# Fitting a minibinder to a fungal isochorismatase-like protein

The surface our binder covers has an exposed β-strand, a neighbouring helix with hydrophobic side chains, and several loops carrying polar and charged residues. It belongs to an isochorismatase-like domain-containing protein from Sordariomycetes. None of these binders has been made or tested, and all structures and binding effects are computed.

Target sequence: MRSLHIILGALSAYLGASVVGATPSFPSRNIPSLSLSPPLPTQKMPRNETVRPNQPAYYGPSQTALLVMDYLNMLVDMMADQERQTLIDSVNLLLATARENKVPIIHCLIDTSINPPPTSKIYEQWFTVNKPALEANPELAEEYHEFAPPGNITGRLESVSHRLPGPRSAFINKGLLPFLRENLGVKSLILGGIGTSGVVLGTAVQGTDEDFIVTVVEDAVWDPNAQVNQDLLNVVFPVSAWVASTEEAVGYMKRD

Starting binder: MKPTSSQEIIKKLEKGDPDLTKLSEKTKDDLTYTRYEDKDGNEYLVITDKDGNYFVINVSDEE

In silico complex, binder last:
């Protein structure tokens, strides 16, 4: 991906794409008032209609999955107390709602016993910093304890995915896509994770590329760079995905 | 406190722990599907890709 600045300058010349800033603006040019569709009927009402298949509310709990991603102790411990409590409250409510309504939960985690490939940018930092620290205190790489699956949950409703260090998307685990699509029948993903510019961004982009409806829960994500977090939520994710409050995301997981 | 049983299952698999017995294994589309049983009769499906990424799913009640 090229720098956004270069893309804006050169791309205006090449594609004619609007600036991201947006707009409601703009399909507007062809809004020549589509006037003349004939009136129709009618809608006898069957019901509603305003919800479209590109919206998370179109899918019920049986076609939705909650992905809770990389809530490792070492990442949760980086957060200031107030931010951390806000995230913990959000994720606990999402998990409780999913468990109560039988929405599949997938815990997407990194297996730190696997090494990144030599082509990863983090390769040297992994061996000089991260791996020694994790060997000295393996709890740092475990999932934050309040989010861990209860020991008695069985079946496909709550599972754990592990990926190697380095890659960011949860979909780098090649089993995830067929599990979601073929085994679970999922079409809509609700995402929470740390960091927003890492696993959340990678998974959201790849999820939308795989034709999932993707919703990022704004209080369930965190990034050590607060400006990056805000720009991702306000500008980047809304282009092809959805951003929701915790309460809105809870609503997508409840049964009628 | 141990927060997740899947991490314990994976650690047991890495150690060759005798509490887990392999029941079957098959490969499809570059994924390996392996079933294990623990000493209490719980059954797990482990799905592994060629890079060593993996899933653990408790499937005890699927039959």
């Amino acid at each position: 991906m090229r720098s956004l600045h270069i893309i804006l300058g050169a791309l205006s010349a090449y594609l004619g794409a609007s600036v991201v800033g947006a707009t409601p603006s703009f399909p507007s040019r062809n809004i020549p008032s589509l006037s003349l569709s004939p009136p129709l009927p009618t809608q006898k009402m069957p019901r509603n209609e305003t919800v479209r298949p590109n919206q998370p509310a179109y899918y019920g709990p049986s076609q939705t999955a909650l992905l809770v991603m990389d809530y490792l102790n070492m990442l949760v411990d980086m957060m200031a107390d107030q931010e951390r409590q806000t995230l913990i409250d959000s994720v606990n409510l999402l998990l409780a709602t999913a468990r109560e309504n039988k929405v599949p939960i997938i815990h997407c985690l990194i297996d730190t016993s696997i090494n990144p490939p030599p082509t990863s940018k983090i390769y040297e930092q992994w061996f000089t910093v991260n791996k020694p620290a994790l060997e000295a205190n393996p709890e740092l790489a475990e999932e934050y304890h309040e989010f861990a699956p209860p020991g008695n949950i069985t079946g496909r409703l709550e599972s754990v995915s592990h990926r190697l260090p380095g890659p960011r998307s949860a979909f780098i685990n090649k089993g995830l896509l067929p599990f979601l699509r073929e085994n679970l029948g999922v079409k809509s993903l609700i995402l929470g994770g740390i960091g927003t510019s890492g696993v959340v961004l990678g998974t959201a982009v790849q999820g939308t590329d795989e034709d999932f409806i993707v919703t990022v829960v704004e209080d369930a994500v965190w990034d050590p760079n607060a400006q990056v977090n805000q720009d991702l939520l306000n500008v980047v994710f809304p282009v092809s995905a959805w951003v929701a409050s915790t309460e809105e995301a809870v609503g997508y997981m409840k049964r009628d | 406190m141990k927060p997740t049983s899947s991490q314990e299952i994976i650690k047991k698999l890495e150690k060759g722990d005798p509490d887990l017995t392999k029941l079957s294994e098959k490969t499809k589309d570059d994924l390996t599907y392996t079933r294990y049983e623990d000493k209490d009769g719980n059954e797990y499906l482990v799905i592994t890709d060629k890079d060593g990424n993996y899933f653990v799913i408790n499937v005890s009640d699927e039959e």

The 63-residue binder pairs its fourth strand with the target's backbone at Val160 and His162, while its first helix lies alongside. Each round mutates the best binder so far, called the template.

## Round 1

Q: Do p.Ser6Leu, p.Gln7Ser and p.Phe55Leu push affinity up or down?

A: Up, as predicted. In the binder's helix, Ser6 touches only target Val160, whereas Leu6 also reaches Pro149 and Ser159. Ser7 gives up marginal contacts. On the fourth strand, Leu55 covers less ground than phenylalanine but keeps target Ser161, Leu176 and Phe179. A better hydrophobic fit is plausible, though no mutation can take sole credit. All three enter the template.

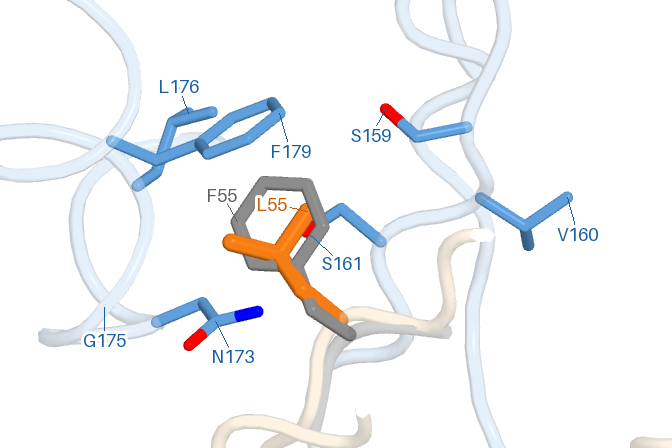
p.Phe55Leu near target Ser161, Leu176 and Phe179, with the old side chain gray, the new one orange and target residues blue. Throughout, dashed lines are the polar contacts of just the one model drawn; some don't hold up in repeat predictions, and the text doesn't count them.

## Round 2

Q: Is the binder improved by p.Val56Ala, p.Asn58Arg, p.Asp61Pro and p.Glu62Asp?

A: It appears not; predicted binding worsens. Binder Ala56 keeps the backbone hydrogen bond to target Val160, while Arg58 trades target Thr154 and Gly155 for bonds to the backbone of Gly151 and Ile153. The binder's tail loses its hydrogen bond to target Thr154 and its salt bridge to Arg156, possibly loosening its hold on that loop. The template stays.

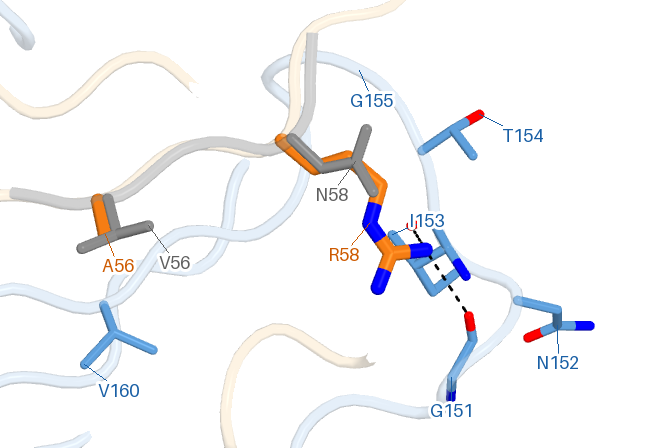
p.Asn58Arg and p.Val56Ala with target Gly151, Ile153, Gly155 and Val160.

## Round 3

Q: Is the variant with p.Glu14Val, p.Leu31Ile, p.Leu55Tyr and p.Val56Thr a gain or a loss?

A: A large predicted loss, so it is dropped. No reliable binding arrangement emerges, leaving the new contacts unknown. Binder Leu31 and Leu55 normally rest against the target helix, where a differently branched isoleucine or a tyrosine hydroxyl might fit poorly.

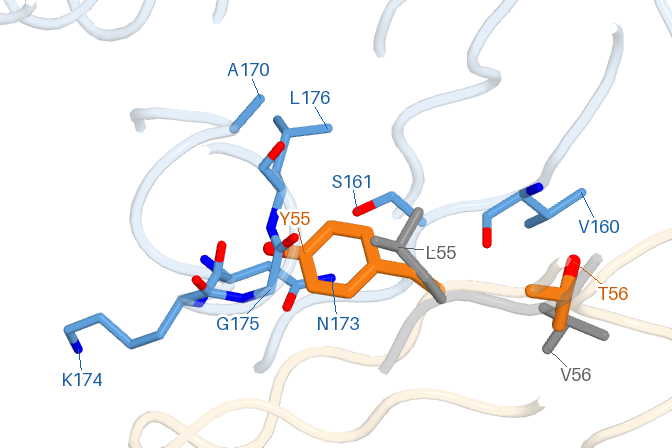
p.Leu55Tyr and p.Val56Thr laid onto the earlier pose, near target Val160, Ser161 and Leu176.

## Round 4

Q: Do p.Glu14Ser, p.Tyr54Arg and p.Asn58Phe make the binder stickier?

A: No, about equally sticky in the model. Binder Ser14 removes a negative charge beside target Asp111 and hydrogen-bonds to Ser113, while binder Arg54 forms a salt bridge with that aspartate. However, Phe58 loses the backbone bond to target Gly155, and the tail's polar links disappear. Gains and losses may cancel, and the template stands.

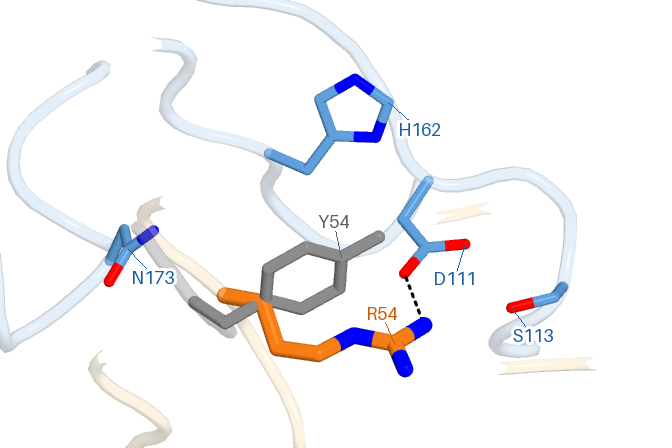
p.Tyr54Arg with target Asp111, Ser113, His162 and Asn173.

## Round 5

Q: How do p.Leu6Val, p.Asn53Trp and p.Val56Thr affect recognition of the target?

A: Predicted recognition suffers badly, and none is kept. Binder Asn53 normally hydrogen-bonds to the backbone of target Leu164 and Ile172, a job bulky tryptophan is unlikely to copy. The variant cannot be placed with confidence, so the shorter Val6 and more polar Thr56 remain suspects too.

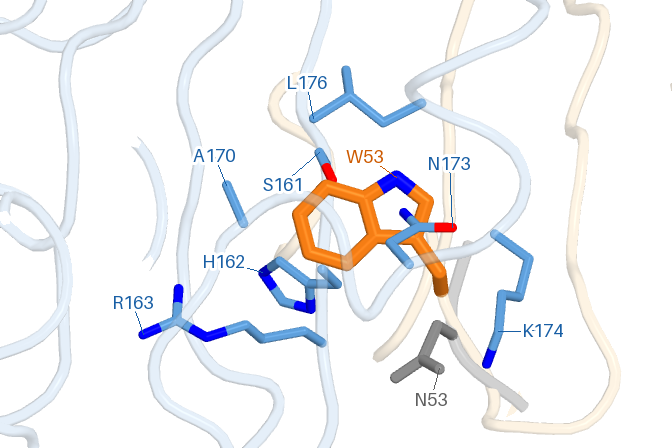
p.Asn53Trp laid onto the earlier pose, near target Arg163 and Asn173.

## Round 6

Q: With p.Ile47Gln, p.Asn53Met and p.Asp61Ser, is the binder stronger or weaker than the template?

A: Far weaker, by prediction. Binder Met53 still nestles against target Arg163 and Asn173, but lacks the amide that bonds to the nearby backbone. Ser61 largely releases target Thr154. A new bond from Gln47, on the binder's third strand, to the backbone of target Gly175 apparently cannot compensate. The template is unchanged.

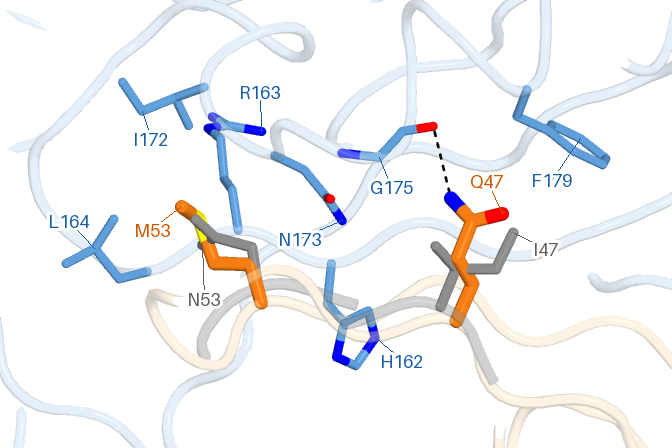
p.Asn53Met and p.Ile47Gln with target Leu164, Ile172 and Gly175.

## Round 7

Q: Which way do p.Pro3Asn, p.Asp49Asn and p.Asp61Thr move affinity?

A: Sharply down in the calculation, so we keep the template. There, binder Pro3 touches target Gly151 and Asn152, Asp49 bonds to the backbone of target Lys174, and Asp61 bonds to target Thr154. The variant has no trustworthy pose, so contacts cannot tell us which change matters.

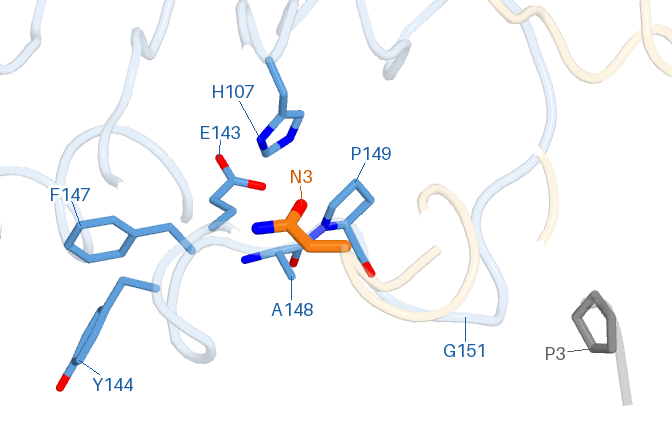
p.Pro3Asn laid onto the earlier pose, near target Pro149 and Gly151.

## Round 8

Q: Do p.Pro3Ala, p.Thr4Ile, p.Tyr54Lys and p.Glu62Asp improve the binder?

A: It appears not; predicted binding hardly changes, and the template remains. Binder Lys54 keeps tyrosine's main-chain bonds to target His162 and Asn173, which need no particular side chain. The packing of binder Pro3 fades and Glu62's salt bridge to target Arg156 goes, suggesting that neither is essential.

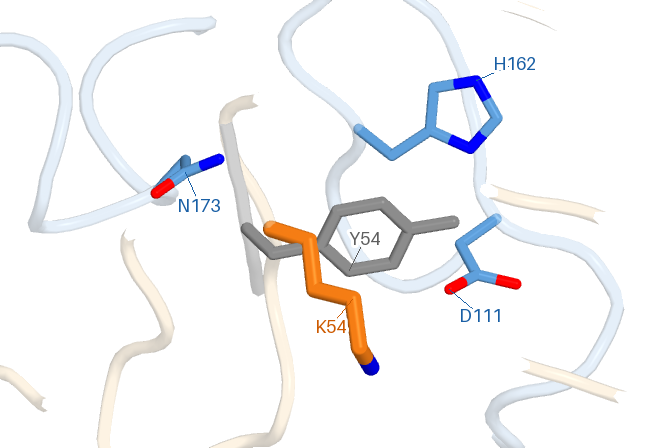
p.Tyr54Lys with target Asp111, His162 and Asn173.

## Round 9

Q: Do p.Thr4Tyr, p.Glu14Ser and p.Arg35Leu add up to a gain or a loss?

A: Seemingly a wash in the model. Replacing binder Glu14 and Arg35 removes like-charge pairings with target Asp111 and Arg156, respectively, but none of the new side chains finds a firm partner. The binder also shifts and loses hydrogen bonds to target Thr154 and Gly155, perhaps offsetting the relief. Nothing is carried forward.

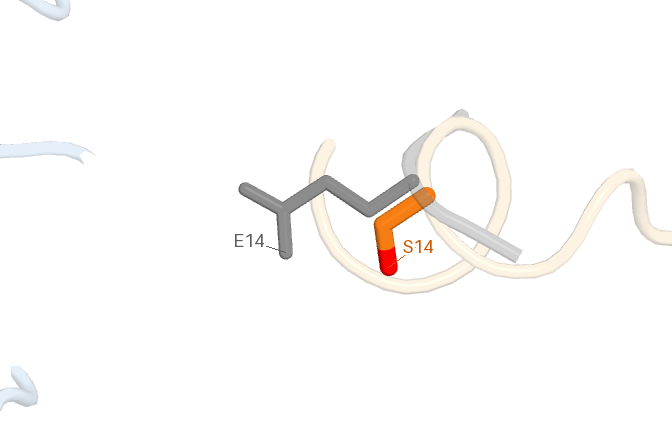
p.Glu14Ser, with the old binder laid onto the new pose and no target residue close enough to draw.

## Round 10

Q: Is the binder stickier with p.Asp49Trp, p.Asp61Asn and p.Glu62Gln?

A: No, it is predicted to be much less sticky, and the template stays. These mutations remove binder carboxylates that engage target Lys174, Thr154 and Arg156, respectively. Tryptophan may also crowd the spot where compact Asp49 meets the target backbone, though there is no dependable pose to confirm this.

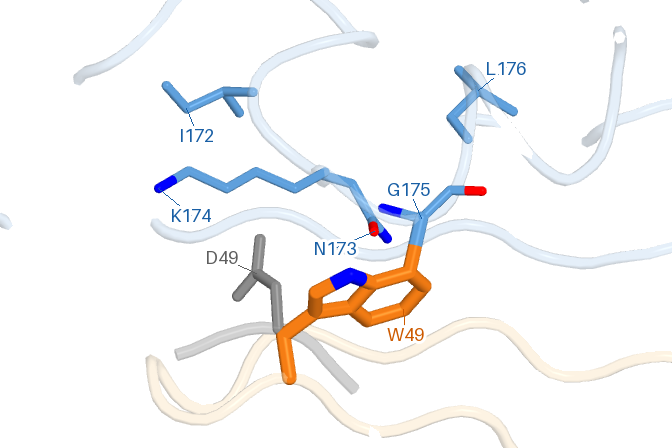
p.Asp49Trp with target Asn173, Lys174 and Gly175.

## Round 11

Q: What do p.Ile10Val, p.Leu45Ile and p.Leu55Phe do to recognition?

A: Modelled recognition suffers, so they are set aside. Binder Val10 adds target His162 to its contacts, Ile45 loses a faint touch on target Arg156, and Phe55 regains target Asn173 and Gly175. Broader contact need not mean better fit. Together with round 1, this hints that leucine suits position 55 better, although neither round isolates it.

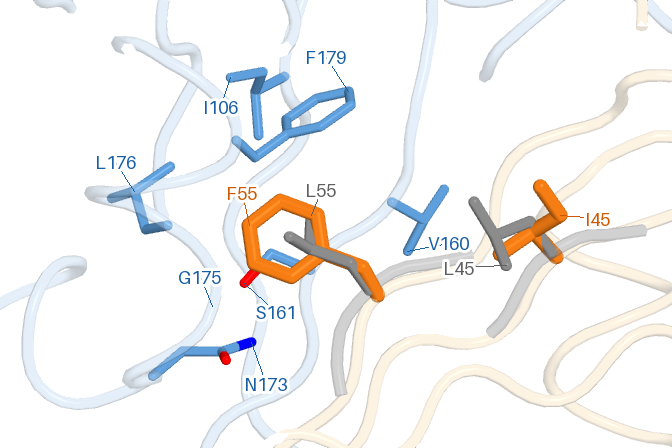
p.Leu55Phe and p.Leu45Ile with target Ser161, Leu176 and Phe179.

## Round 12

Q: Do p.Leu31Phe, p.Arg35Leu and p.Leu55Glu give a stronger binder or a weaker one?

A: A much weaker one, by prediction, and it is discarded. No convincing complex forms in the model. Binder Glu55 would put a charge against hydrophobic target Leu176 and Phe179, probably at a high cost in lost hydration. The larger Phe31 could also crowd target Lys174 and Gly175.

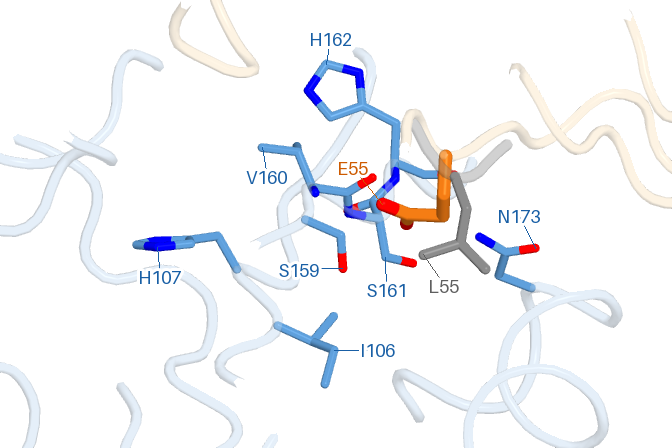
p.Leu55Glu laid onto the earlier pose, near target Ile106, Ser161 and Asn173.

## Round 13

Q: Do p.Glu14His, p.Tyr54Met, p.Val56Ala and p.Asn58Arg send affinity up or down?

A: Up, by a large predicted margin. Where binder Glu14 holds a like charge near target Asp111, His14 hydrogen-bonds to it and also lies against Ser113 and Ile114. Binder Met54, Ala56 and Arg58 preserve the backbone bonds to target His162, Val160 and Gly155.

Elsewhere, binder Ser7 and Ile10 engage target His162, and Ile47 meets target Phe179, although Lys11's salt bridge to target Glu142 and Asn53's bond to target Ile172 are lost. Turning repulsion into a hydrogen bond is an attractive explanation, but the four mutations arrive together. All join the template.

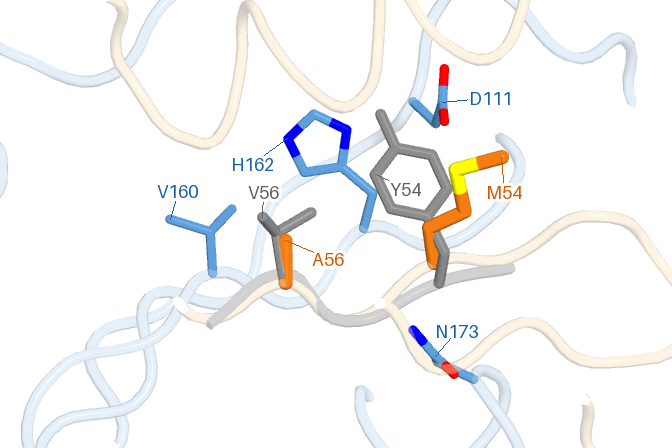
p.Tyr54Met and p.Val56Ala with target Asp111, Val160, His162 and Asn173.

## Round 14

Q: Is the template improved by p.Leu6Met, p.Tyr33Glu, p.Gly52Asp and p.Leu55Pro?

A: It appears not; predicted binding worsens greatly, and none is adopted. Proline lacks a backbone NH and fits poorly within strands, so at binder position 55 it could distort the pairing strand while giving up leucine's packing. Without a credible pose, that remains an inference.

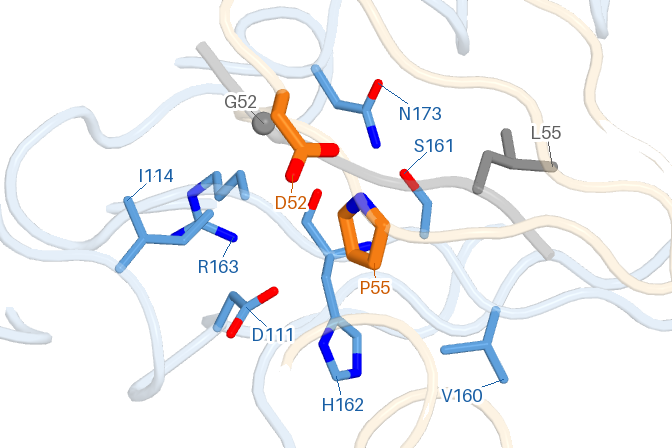
p.Leu55Pro and p.Gly52Asp laid onto the earlier pose, near target Ile114, Ser161 and His162.

## Round 15

Q: Would you call p.Ser7Tyr, p.Asp49Thr, p.Arg58Thr and p.Ser60Gln a gain or a loss?

A: A large computed loss, leaving the template as it is. Binder Tyr7 swaps a hydrogen bond to target His162 for contact with Leu109. Thr49 and Thr58 lose the bonds to the backbone of target Lys174 and Gly155. Gln60 gains one to target Ile153, apparently too little in return.

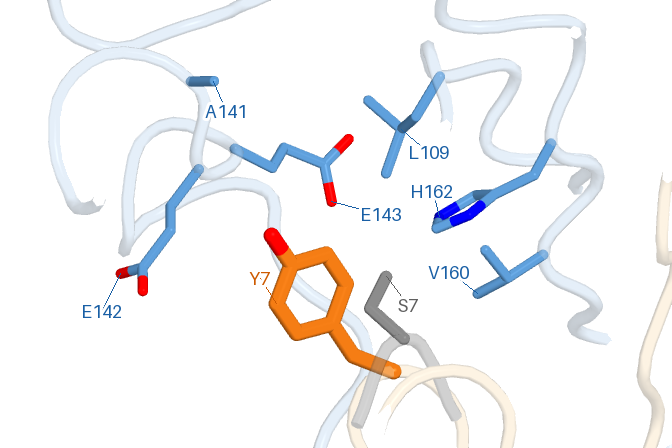
p.Ser7Tyr with target Leu109, Glu142 and His162.

## Round 16

Q: Do p.His14Glu, p.Leu55His, p.Val59Ile and p.Ser60Gly make the binder stickier?

A: No, less sticky in the prediction, so the template holds. The binder docks differently, with Ile59 against target Phe179 and Gly60 bonding to the backbone of target Glu158. Glu14 loses histidine's hold on the target's Asp111 loop, and polar His55 leaves the hydrophobic patch for target Lys174. Either loss could contribute.

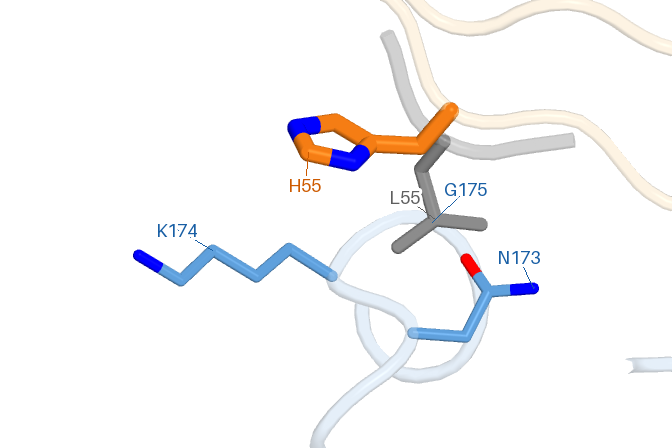
p.Leu55His, with the old binder laid onto the new pose, near target Asn173, Lys174 and Gly175.

## What this target wants

The best design comes from round 13 and is predicted to bind far better than the start, with a confidently modelled interface. It carries p.Ser6Leu, p.Gln7Ser, p.Glu14His, p.Tyr54Met, p.Phe55Leu, p.Val56Ala and p.Asn58Arg.

Final binder: MKPTSLSEIIKKLHKGDPDLTKLSEKTKDDLTYTRYEDKDGNEYLVITDKDGNMLAIRVSDEE

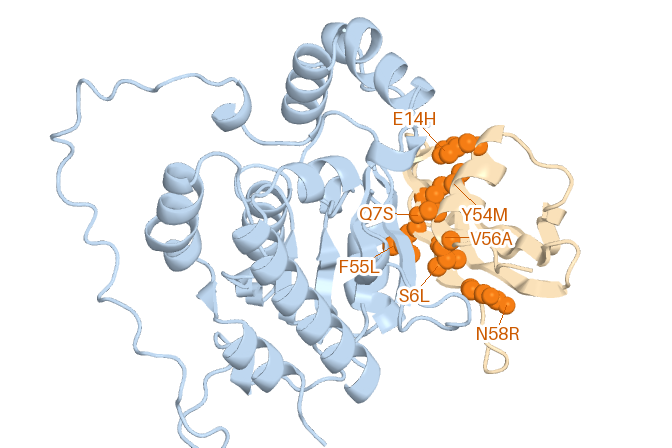
The final complex, with the target pale blue, the binder pale orange and side chains that differ from the start as orange spheres.

The predictions favor an intact fourth strand, with binder positions 54, 56 and 58 bonding through their backbones to target His162, Val160 and Gly155. Position 54 accepts varied side chains. Position 55 does best as leucine, joining binder Ile47 and Ile57 around target Phe179. In the binder's helix, the favored set is hydrophobic Leu6 on target Val160, small Ser7 and aliphatic Ile10 at target His162, and His14 beside target Asp111. Compact, polar Asp49 and Asn53 are worth keeping for their bonds to the target backbone, as is Leu31 for its packing.

The predictions disfavor variants that replace binder Asp49 or Asn53, put threonine at 56, or put an aromatic, charged or proline residue at 55. An acid at 14 also looks unhelpful, though serine there brings no evident gain. Because every round combines mutations, these preferences are inferred from patterns across variants.